The target was a tail terminator, a kind of protein that caps the growing tail of a bacteriophage. Its binding site combined an exposed loop with neighbouring strands, and the binder was a helical miniprotein of 91 residues.

Target sequence: MSGGLQVAAMPDVEQAAVKYLKPLLPAGTVVGTEWPDRWDTKLAVGIVSVTLGGGGSRQKPVTVDRTLDIDILGATKKQARDLAASVSAHLIAAQGTAQHGVRIYGVDETSLIWLPYTPSAETDTIPRYVLVMSMVVRPA

Starting binder sequence: SKYERIVELTVEALDTLDEAIDLSKSMKRKERLARGVFDLDNAVNDLNVEGAKRMVEWAKAMVEASKGLPKIFALMKKALILIQKIYKLAQ

Backbone model:
């Protein structure tokens, strides 16, 4: 038994990001780890859905690389874009801090893509940006 | 093993740097220290001897930059010693 190496739980980066962002975004913005119930009724206040992204990243000895795929919905393209820019800026500002059990060492915006969502051929296209943020983190 | 020892030293070094981050009042210093955490962990992960050498130089620069901040200065001197040990074992 090596005594010095123990299994550490992977940090809950999704919840840490949600809890960190919620007080920093405009009041009433819906922030969560999945699309909210009845999301179509909430576009006017803005929706931010933070999901742990795919892609394998080998865990380094101490820190871990994580990707967040963030859906941002609004009533207009401009609202969704402005909200996405705000989310990105606030996450980058978290570098060098510990947030809700997660130490954050690095944050980079990997991409910001206009990707409107069309639920069906007969419905209006819903304004959506997809923001991908890469992070270097450790449990706090 | 040699690698297990390097990892143990890396954990201790990063814990020391985390403490220095917590004591820093400047976001610029916090970010610089956080970049050091990231770079050291990558160097160890990659078994990158040149990366470890660069981290020794980075730590020396951080010691000099912290001379006016006694608690951070002490932590950076500790981190330098740990990083020097990592570099020595990596060679």
């Amino acid at each position: 038994m090596s005594g010095g190496l123990q299994v550490a739980a992977m940090p809950d980066v999704e919840q840490a990001a949600v809890k960190y962002l919620k007080p920093l975004l405009p009041a009433g913005t819906v922030v969560g780890t999945e699309w909210p119930d009845r999301w179509d009724t909430k576009l006017a206040v803005g929706i931010v859905s933070v999901t742990l992204g795919g892609g394998g990243s080998r865990q380094k000895p101490v820190t871990v690389d994580r990707t967040l795929d963030i859906d941002i919905l609004g009533a207009t393209k401009k609202q969704a874009r402005d909200l996405a820019a705000s989310v990105s800026a606030h996450l980058i500002a978290a570098q060098g801090t510990a947030q809700h059990g997660v130490r954050i060492y690095g944050v980079d915006e990997t991409s910001l893509i206009w990707l409107p969502y069309t639920p069906s051929a007969e419905t209006d296209t819903i304004p959506r940006y997809v923001l991908v943020m890469s992070m270097v983190v450790r449990p706090a | 093993s040699k690698y297990e020892r390097i990892v143990e030293l890396t954990v201790e070094a990063l814990d020391t740097l985390d403490e220095a981050i917590d004591l820093s009042k400047s976001m610029k210093r916090k970010e610089r220290l956080a970049r050091g955490v990231f770079d050291l962990d990558n160097a160890v992960n990659d078994l990158n001897v040149e990366g470890a050498k660069r981290m020794v130089e980075w730590a020396k620069a951080m010691v000099e930059a912290s001379k006016g901040l006694p608690k951070i200065f002490a932590l950076m001197k500790k981190a330098l010693i740990l990083i020097q040990k990592i570099y020595k074992l990596a060679q």

Every structure here was predicted, and every verdict on binding was computed from the modelled interface rather than measured.

The target's loop presented K60, P61, V62 and T63, while its strands presented Y105, V136 and the arginines R103 and R138. In the starting design, helix 1 of the binder faced the arginines, and both helix 1 and helix 2 reached Y105 and the loop. Each round made one mutation in the parent sequence, meaning the best design up to that point, and was judged against it.

## Round 1: E8H

The mutation E8H, in helix 1, left the binder about as likely to bind, by the model. The glutamate had only grazed target G4, and the histidine found no lasting partner. Binder I21 also lost its contact with target Y105, at no evident cost. Position 8 seemed to lie at the fringe of the interface, where its charge mattered little. The parent sequence was kept.

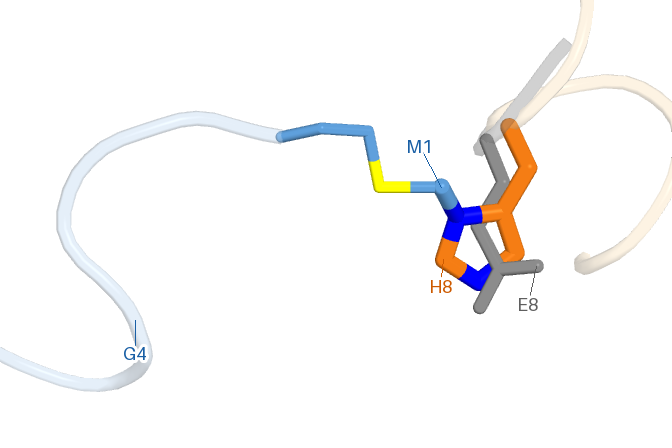
E8H beside target M1 and G4, with the old side chain in gray, the new one in orange and target residues in blue. The close-ups each come from a single predicted structure, whose polar contacts are dashed; the description keeps to bonds found in a majority of the models.

## Round 2: D22K

D22K, further along helix 1, was predicted to destabilize the complex severely. The aspartate had formed a salt bridge with target R103. With lysine there, the binder could not be placed reliably, so no new contacts could be read. The likely cause was the loss of the acidic partner for R103, perhaps made worse by setting one positive charge against another. D22 stayed.

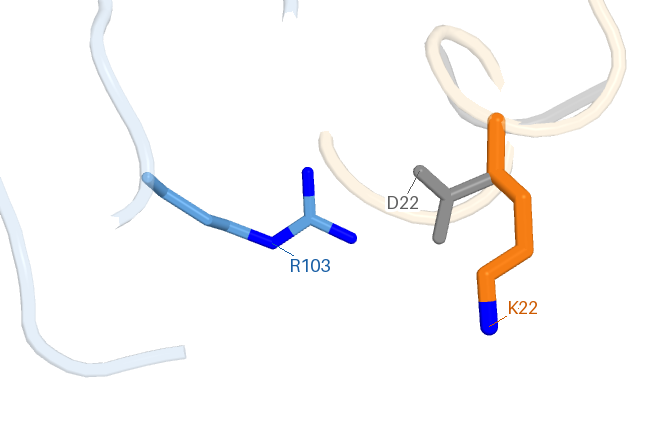
D22K near target R103, with the variant laid onto the parent's pose.

## Round 3: V37L

With V37L in helix 2, the binder was far less likely to bind, by the model. Valine had rested against the ring of target Y105, whereas the leucine variant had no dependable docked position. Both residues are hydrophobic, but leucine is longer and branches further from the backbone. The result suggested a snug fit with little room for a different shape, and valine was retained.

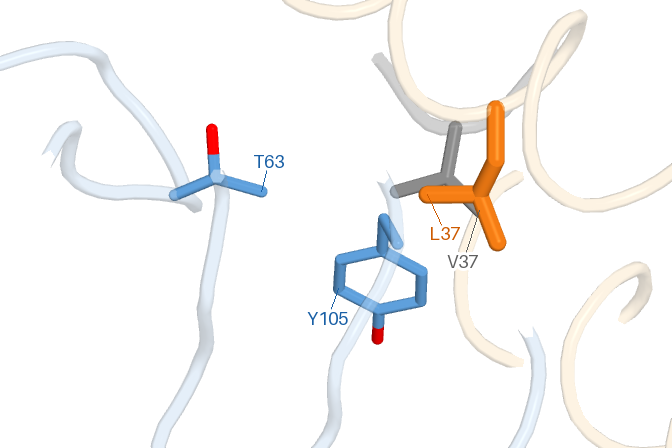
V37L with target T63 and Y105.

## Round 4: E31R

E31R, in helix 2, was predicted to stabilize the complex. The glutamate had made only glancing contact with target Q95. The arginine lay against Q95 and formed a hydrogen bond to the backbone of target A93. Elsewhere, binder M27 gained a contact with target T97, while binder I21 lost its contact with Y105.

Arginine carries hydrogen bond donors at the end of a long chain, so it can reach a backbone carbonyl to which a charged glutamate has nothing to donate. That probably helped secure this edge of the site. E31R entered the parent sequence.

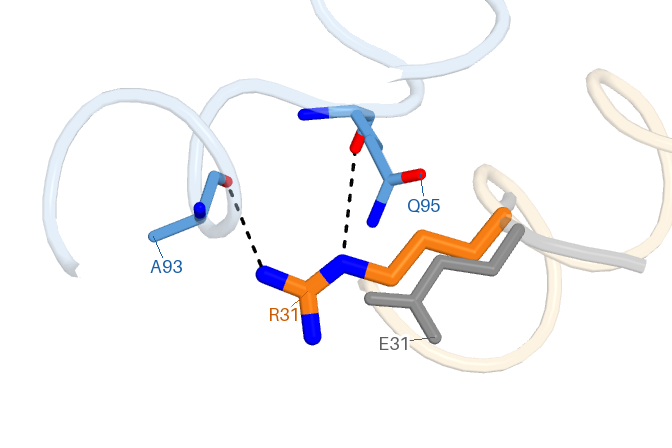
E31R with target A93 and Q95.

## Round 5: R31F

Changing the same position again, R31F, made binding less likely in the model. Phenylalanine still leaned on target Q95, but its ring could not supply the hydrogen bond to A93. Binder M27 and K30 lost their contacts with target T97 and G96, respectively, although binder I21 gained one with G96. Covering Q95 was apparently only part of what arginine offered, and R31 was kept.

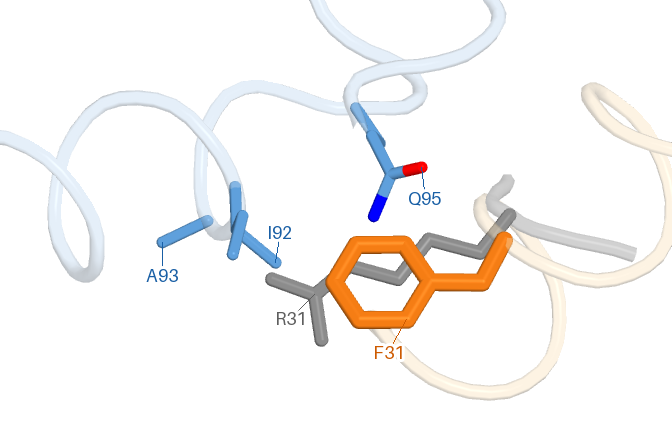
R31F with target I92, A93 and Q95.

## Round 6: E8Q

E8Q had no appreciable effect on the predicted stability of the complex. Neither the glutamate nor its neutral counterpart, glutamine, held a steady contact with the target. Together with the histidine variant, this indicated a tolerant position with no particular need for negative charge. The parent sequence did not change.

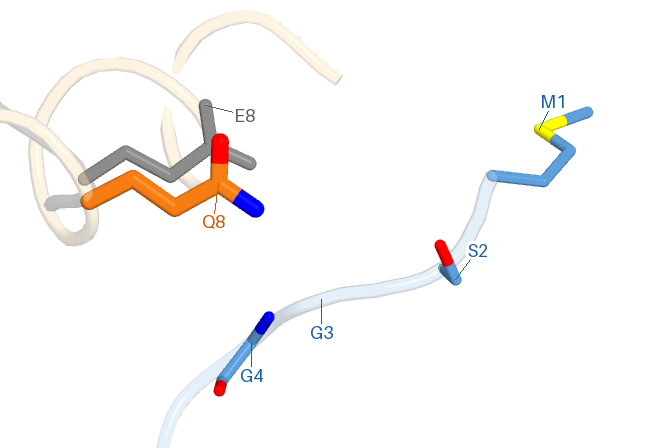
E8Q near target M1, S2, G3 and G4.

## Round 7: D41M

The model predicted that D41M, in helix 2, would destabilize the complex. The aspartate had nestled against target P61, V62 and T63, forming hydrogen bonds to the backbone of V62 and T63 and to the T63 side chain. Methionine touched the same residues but made none of those bonds, and binder N45 lost contact with target P61.

Exposed backbone amides in a loop are good partners for a compact carboxylate. A longer, nonpolar side chain could occupy the space, but presumably left those groups unsatisfied and disturbed its neighbour. The mutation was dropped.

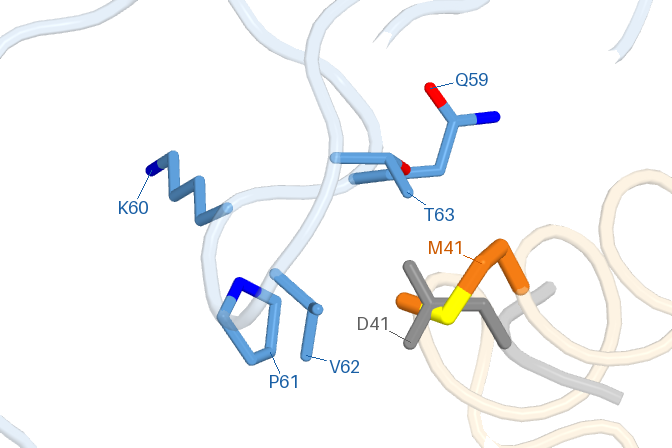
D41M against target Q59, K60, P61, V62 and T63.

## Round 8: D22W

D22W left the binder much less likely to bind, by the model. The salt bridge to target R103 disappeared, and the tryptophan made no persistent contact in its place. Binder K30 also came away from target G96. Since a neutral aromatic residue and a positive lysine both fared so poorly, repulsion alone could not explain this position. The missing carboxylate was the more plausible common cause, and D22 remained.

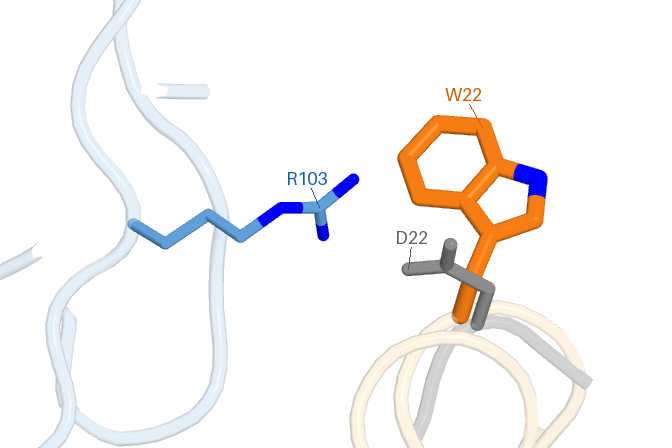
D22W near target R103.

## Round 9: D41E

D41E was predicted to destabilize the complex. The glutamate preserved the aspartate's hydrogen bonds to target V62 and T63 and even added a salt bridge to target K60. However, binder N42 lost its hydrogen bond to K60, and binder N45 again lost contact with P61.

Both replacements at position 41 were longer than aspartate, and both cost that N45 contact. Length therefore seemed to matter as well as chemistry, with a gain at the mutated residue outweighed by losses around it. The parent sequence kept D41.

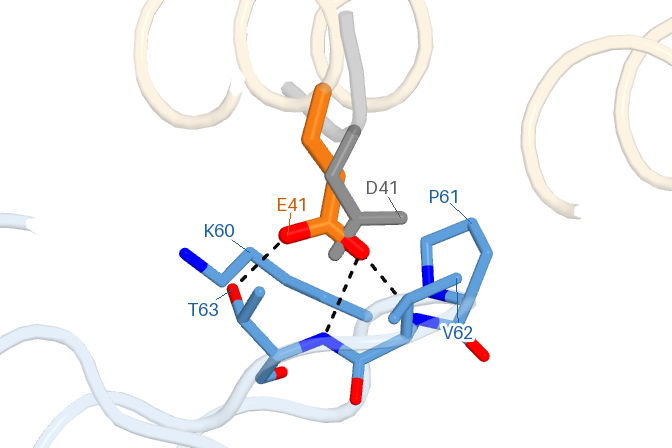
D41E against target K60, P61, V62 and T63.

## Round 10: F73E

F73E, in helix 4, made the binder more likely to bind, by the model. Neither residue was in steady contact with the target, so the contacts did not explain the result. Glutamate might have suited the binder's own fold or surface better than a large hydrophobic ring, but that was conjecture. F73E was carried forward alongside E31R.

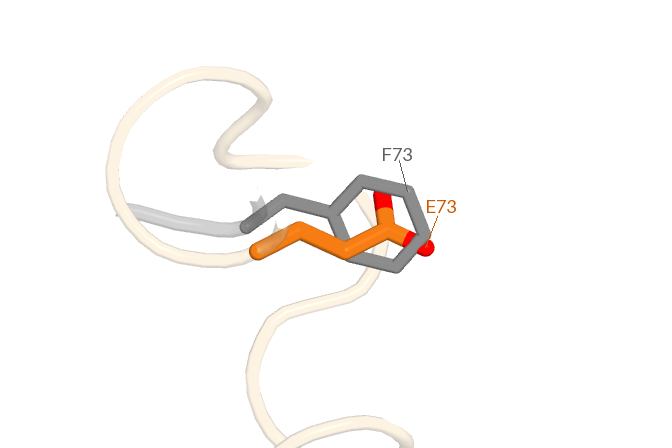
F73E on the binder, with no target residue close enough to be drawn.

## Round 11: D15G

The helix 1 mutation D15G destabilized the predicted complex. The aspartate had formed a salt bridge with target R138, which glycine, having no side chain, could only brush. Binder F38 also lost contact with target G106. Removing the charge pair was the most direct explanation, although glycine's tendency to loosen helices may have contributed. D15 was retained.

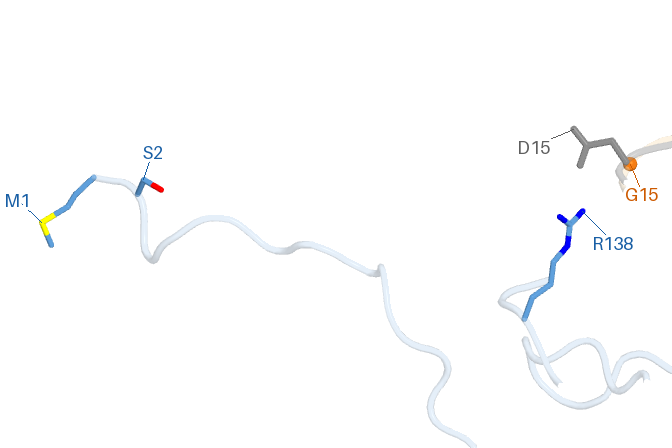
D15G with target M1, S2 and R138.

## Round 12: D18F

By the model, D18F made binding far less likely. From the middle of the acidic stretch on helix 1, the aspartate had formed salt bridges with target R103 and R138 and a hydrogen bond with Y105. Phenylalanine made none of these, instead lying against target G96, T97, R103 and Y105 in a shifted pose.

In that arrangement, binder T10 met target V62, binder L14 met Y105, and binder D15 paired with R103. Meanwhile, the binder lost the salt bridge from D22, the contact of M27 with T97 and the hydrogen bond from R31 to A93. The new contacts apparently could not replace the polar network that had positioned the helix. The variant was set aside.

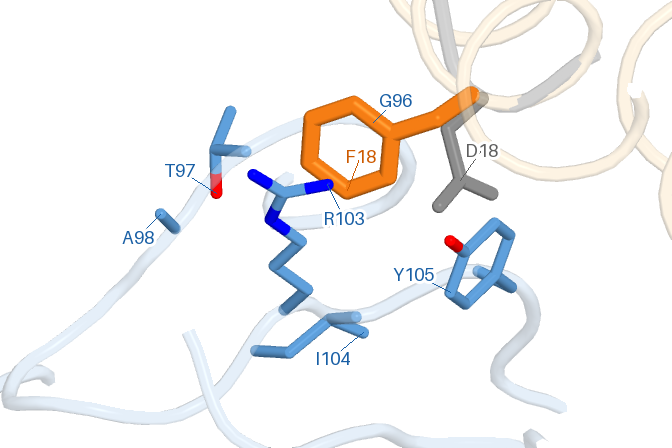
D18F with target G96, T97, R103 and Y105, with the old binder laid onto the new pose.

## Round 13: D18Y

D18Y was predicted to destabilize the complex greatly. Where aspartate had linked target R103, Y105 and R138, the tyrosine variant gave no trustworthy placement from which to read contacts. A tyrosine hydroxyl can form hydrogen bonds, but it is uncharged and sits at the far end of a bulky ring. Both aromatic variants pointed to a need for a small acidic residue, and D18 stayed.

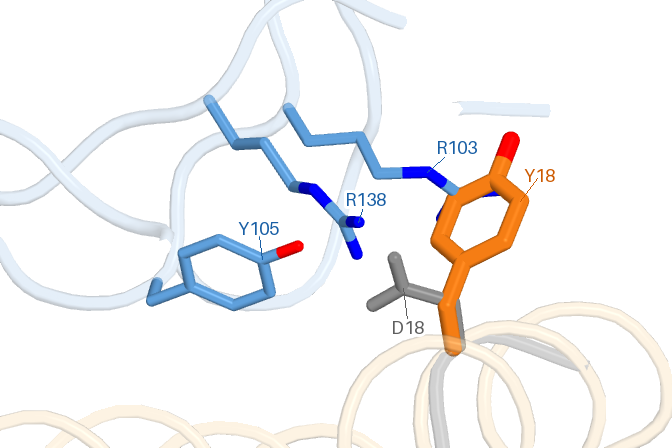
D18Y with target R103, Y105 and R138, with the variant laid onto the parent's pose.

## Round 14: L14W

The binder carrying L14W, in helix 1, was much less likely to bind, by the model. Leucine had sat against target V62. Tryptophan spread across P61, V62 and T63, and the binder shifted. Binder V11 gained contact with V62 and binder R35 paired with target D108, but binder F38 left Y105. Binder D41 lost its packing and backbone hydrogen bond with V62 and ended up near the like charge of target D65.

The large ring seemed to act as a wedge, displacing helix 2 from its seat on the loop. The parent sequence kept leucine.

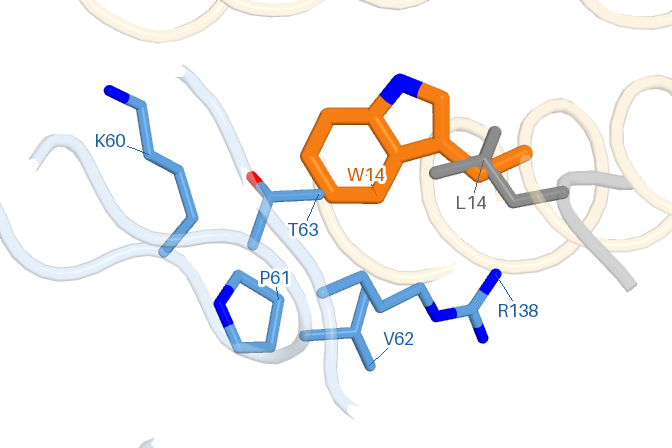
L14W with target K60, P61, V62, T63 and R138.

## Round 15: F38I

In helix 2, F38I was predicted to stabilize the complex. Phenylalanine had contacted target Y105, G106 and V136, and isoleucine kept Y105 and V136 while giving up G106. The contacts alone did not account for the gain, though a more compact hydrophobic side chain may have fitted this patch more comfortably. F38I joined E31R and F73E in the parent sequence.

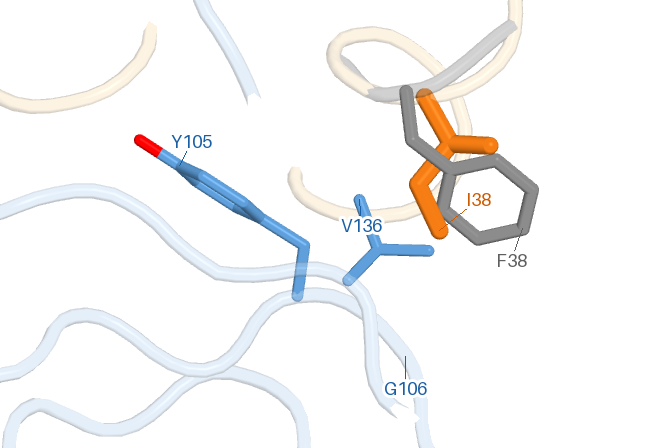
F38I with target Y105, G106 and V136.

## Round 16: V11W

V11W, in helix 1, left the predicted stability essentially unchanged. Valine had only skimmed target V62 and R138. Tryptophan pressed against both and formed a hydrogen bond to the backbone of target P61, yet these additions brought no clear benefit, for reasons the contacts did not reveal. Position 11 apparently had room for a ring that position 14, one turn away, could not accommodate. The mutation was not carried forward.

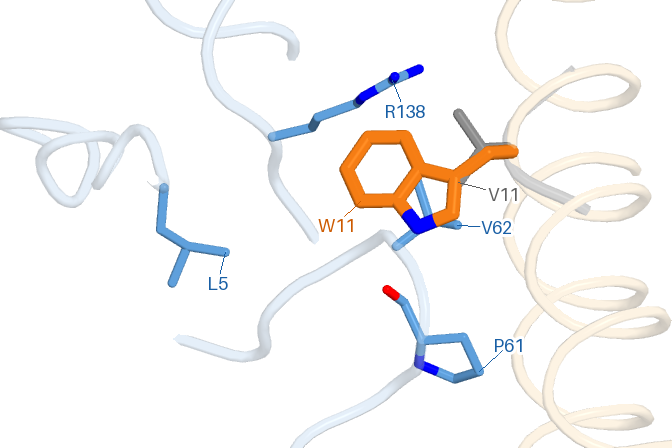
V11W with target L5, P61, V62 and R138.

## The resulting design

The best design was E31R+F38I+F73E. By the model, it was far more likely to bind than the starting design, and its interface was predicted with confidence.

Final binder sequence: SKYERIVELTVEALDTLDEAIDLSKSMKRKRRLARGVIDLDNAVNDLNVEGAKRMVEWAKAMVEASKGLPKIEALMKKALILIQKIYKLAQ

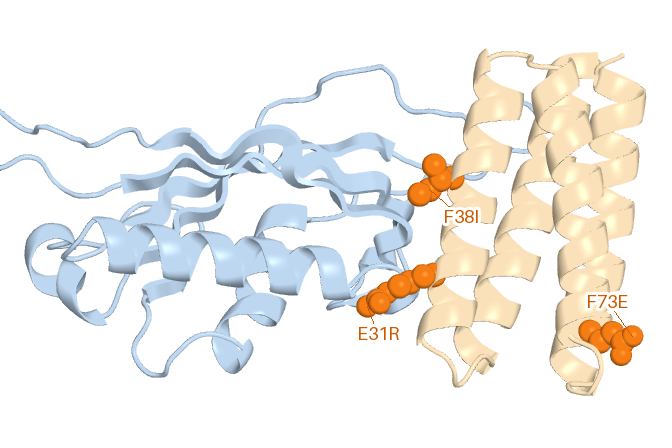
The whole final complex, with the target in pale blue, the binder in pale orange and the side chains that differ from the start as orange spheres.

## What the target wanted

The predictions favored aspartates at binder positions 15, 18 and 22, facing target R103 and R138, and another at 41 to hydrogen bond with the loop at V62 and T63. They also favored hydrophobic side chains of modest size: binder L14 against target V62, V37 against Y105, and I38 against Y105 and V136. At the edge of the site, they preferred arginine at binder position 31, within reach of the target's A93 backbone. Away from the interface, glutamate was preferred to phenylalanine at 73, while positions 8 and 11 tolerated the changes tried.

The changes to avoid, by these predictions, were removing the acids that faced the arginines, lengthening the side chain at 41, and adding bulk at 14 or 37. The modelled target was best served by short acidic groups matched to its arginines and loop backbone, with closely fitting hydrophobic residues between them.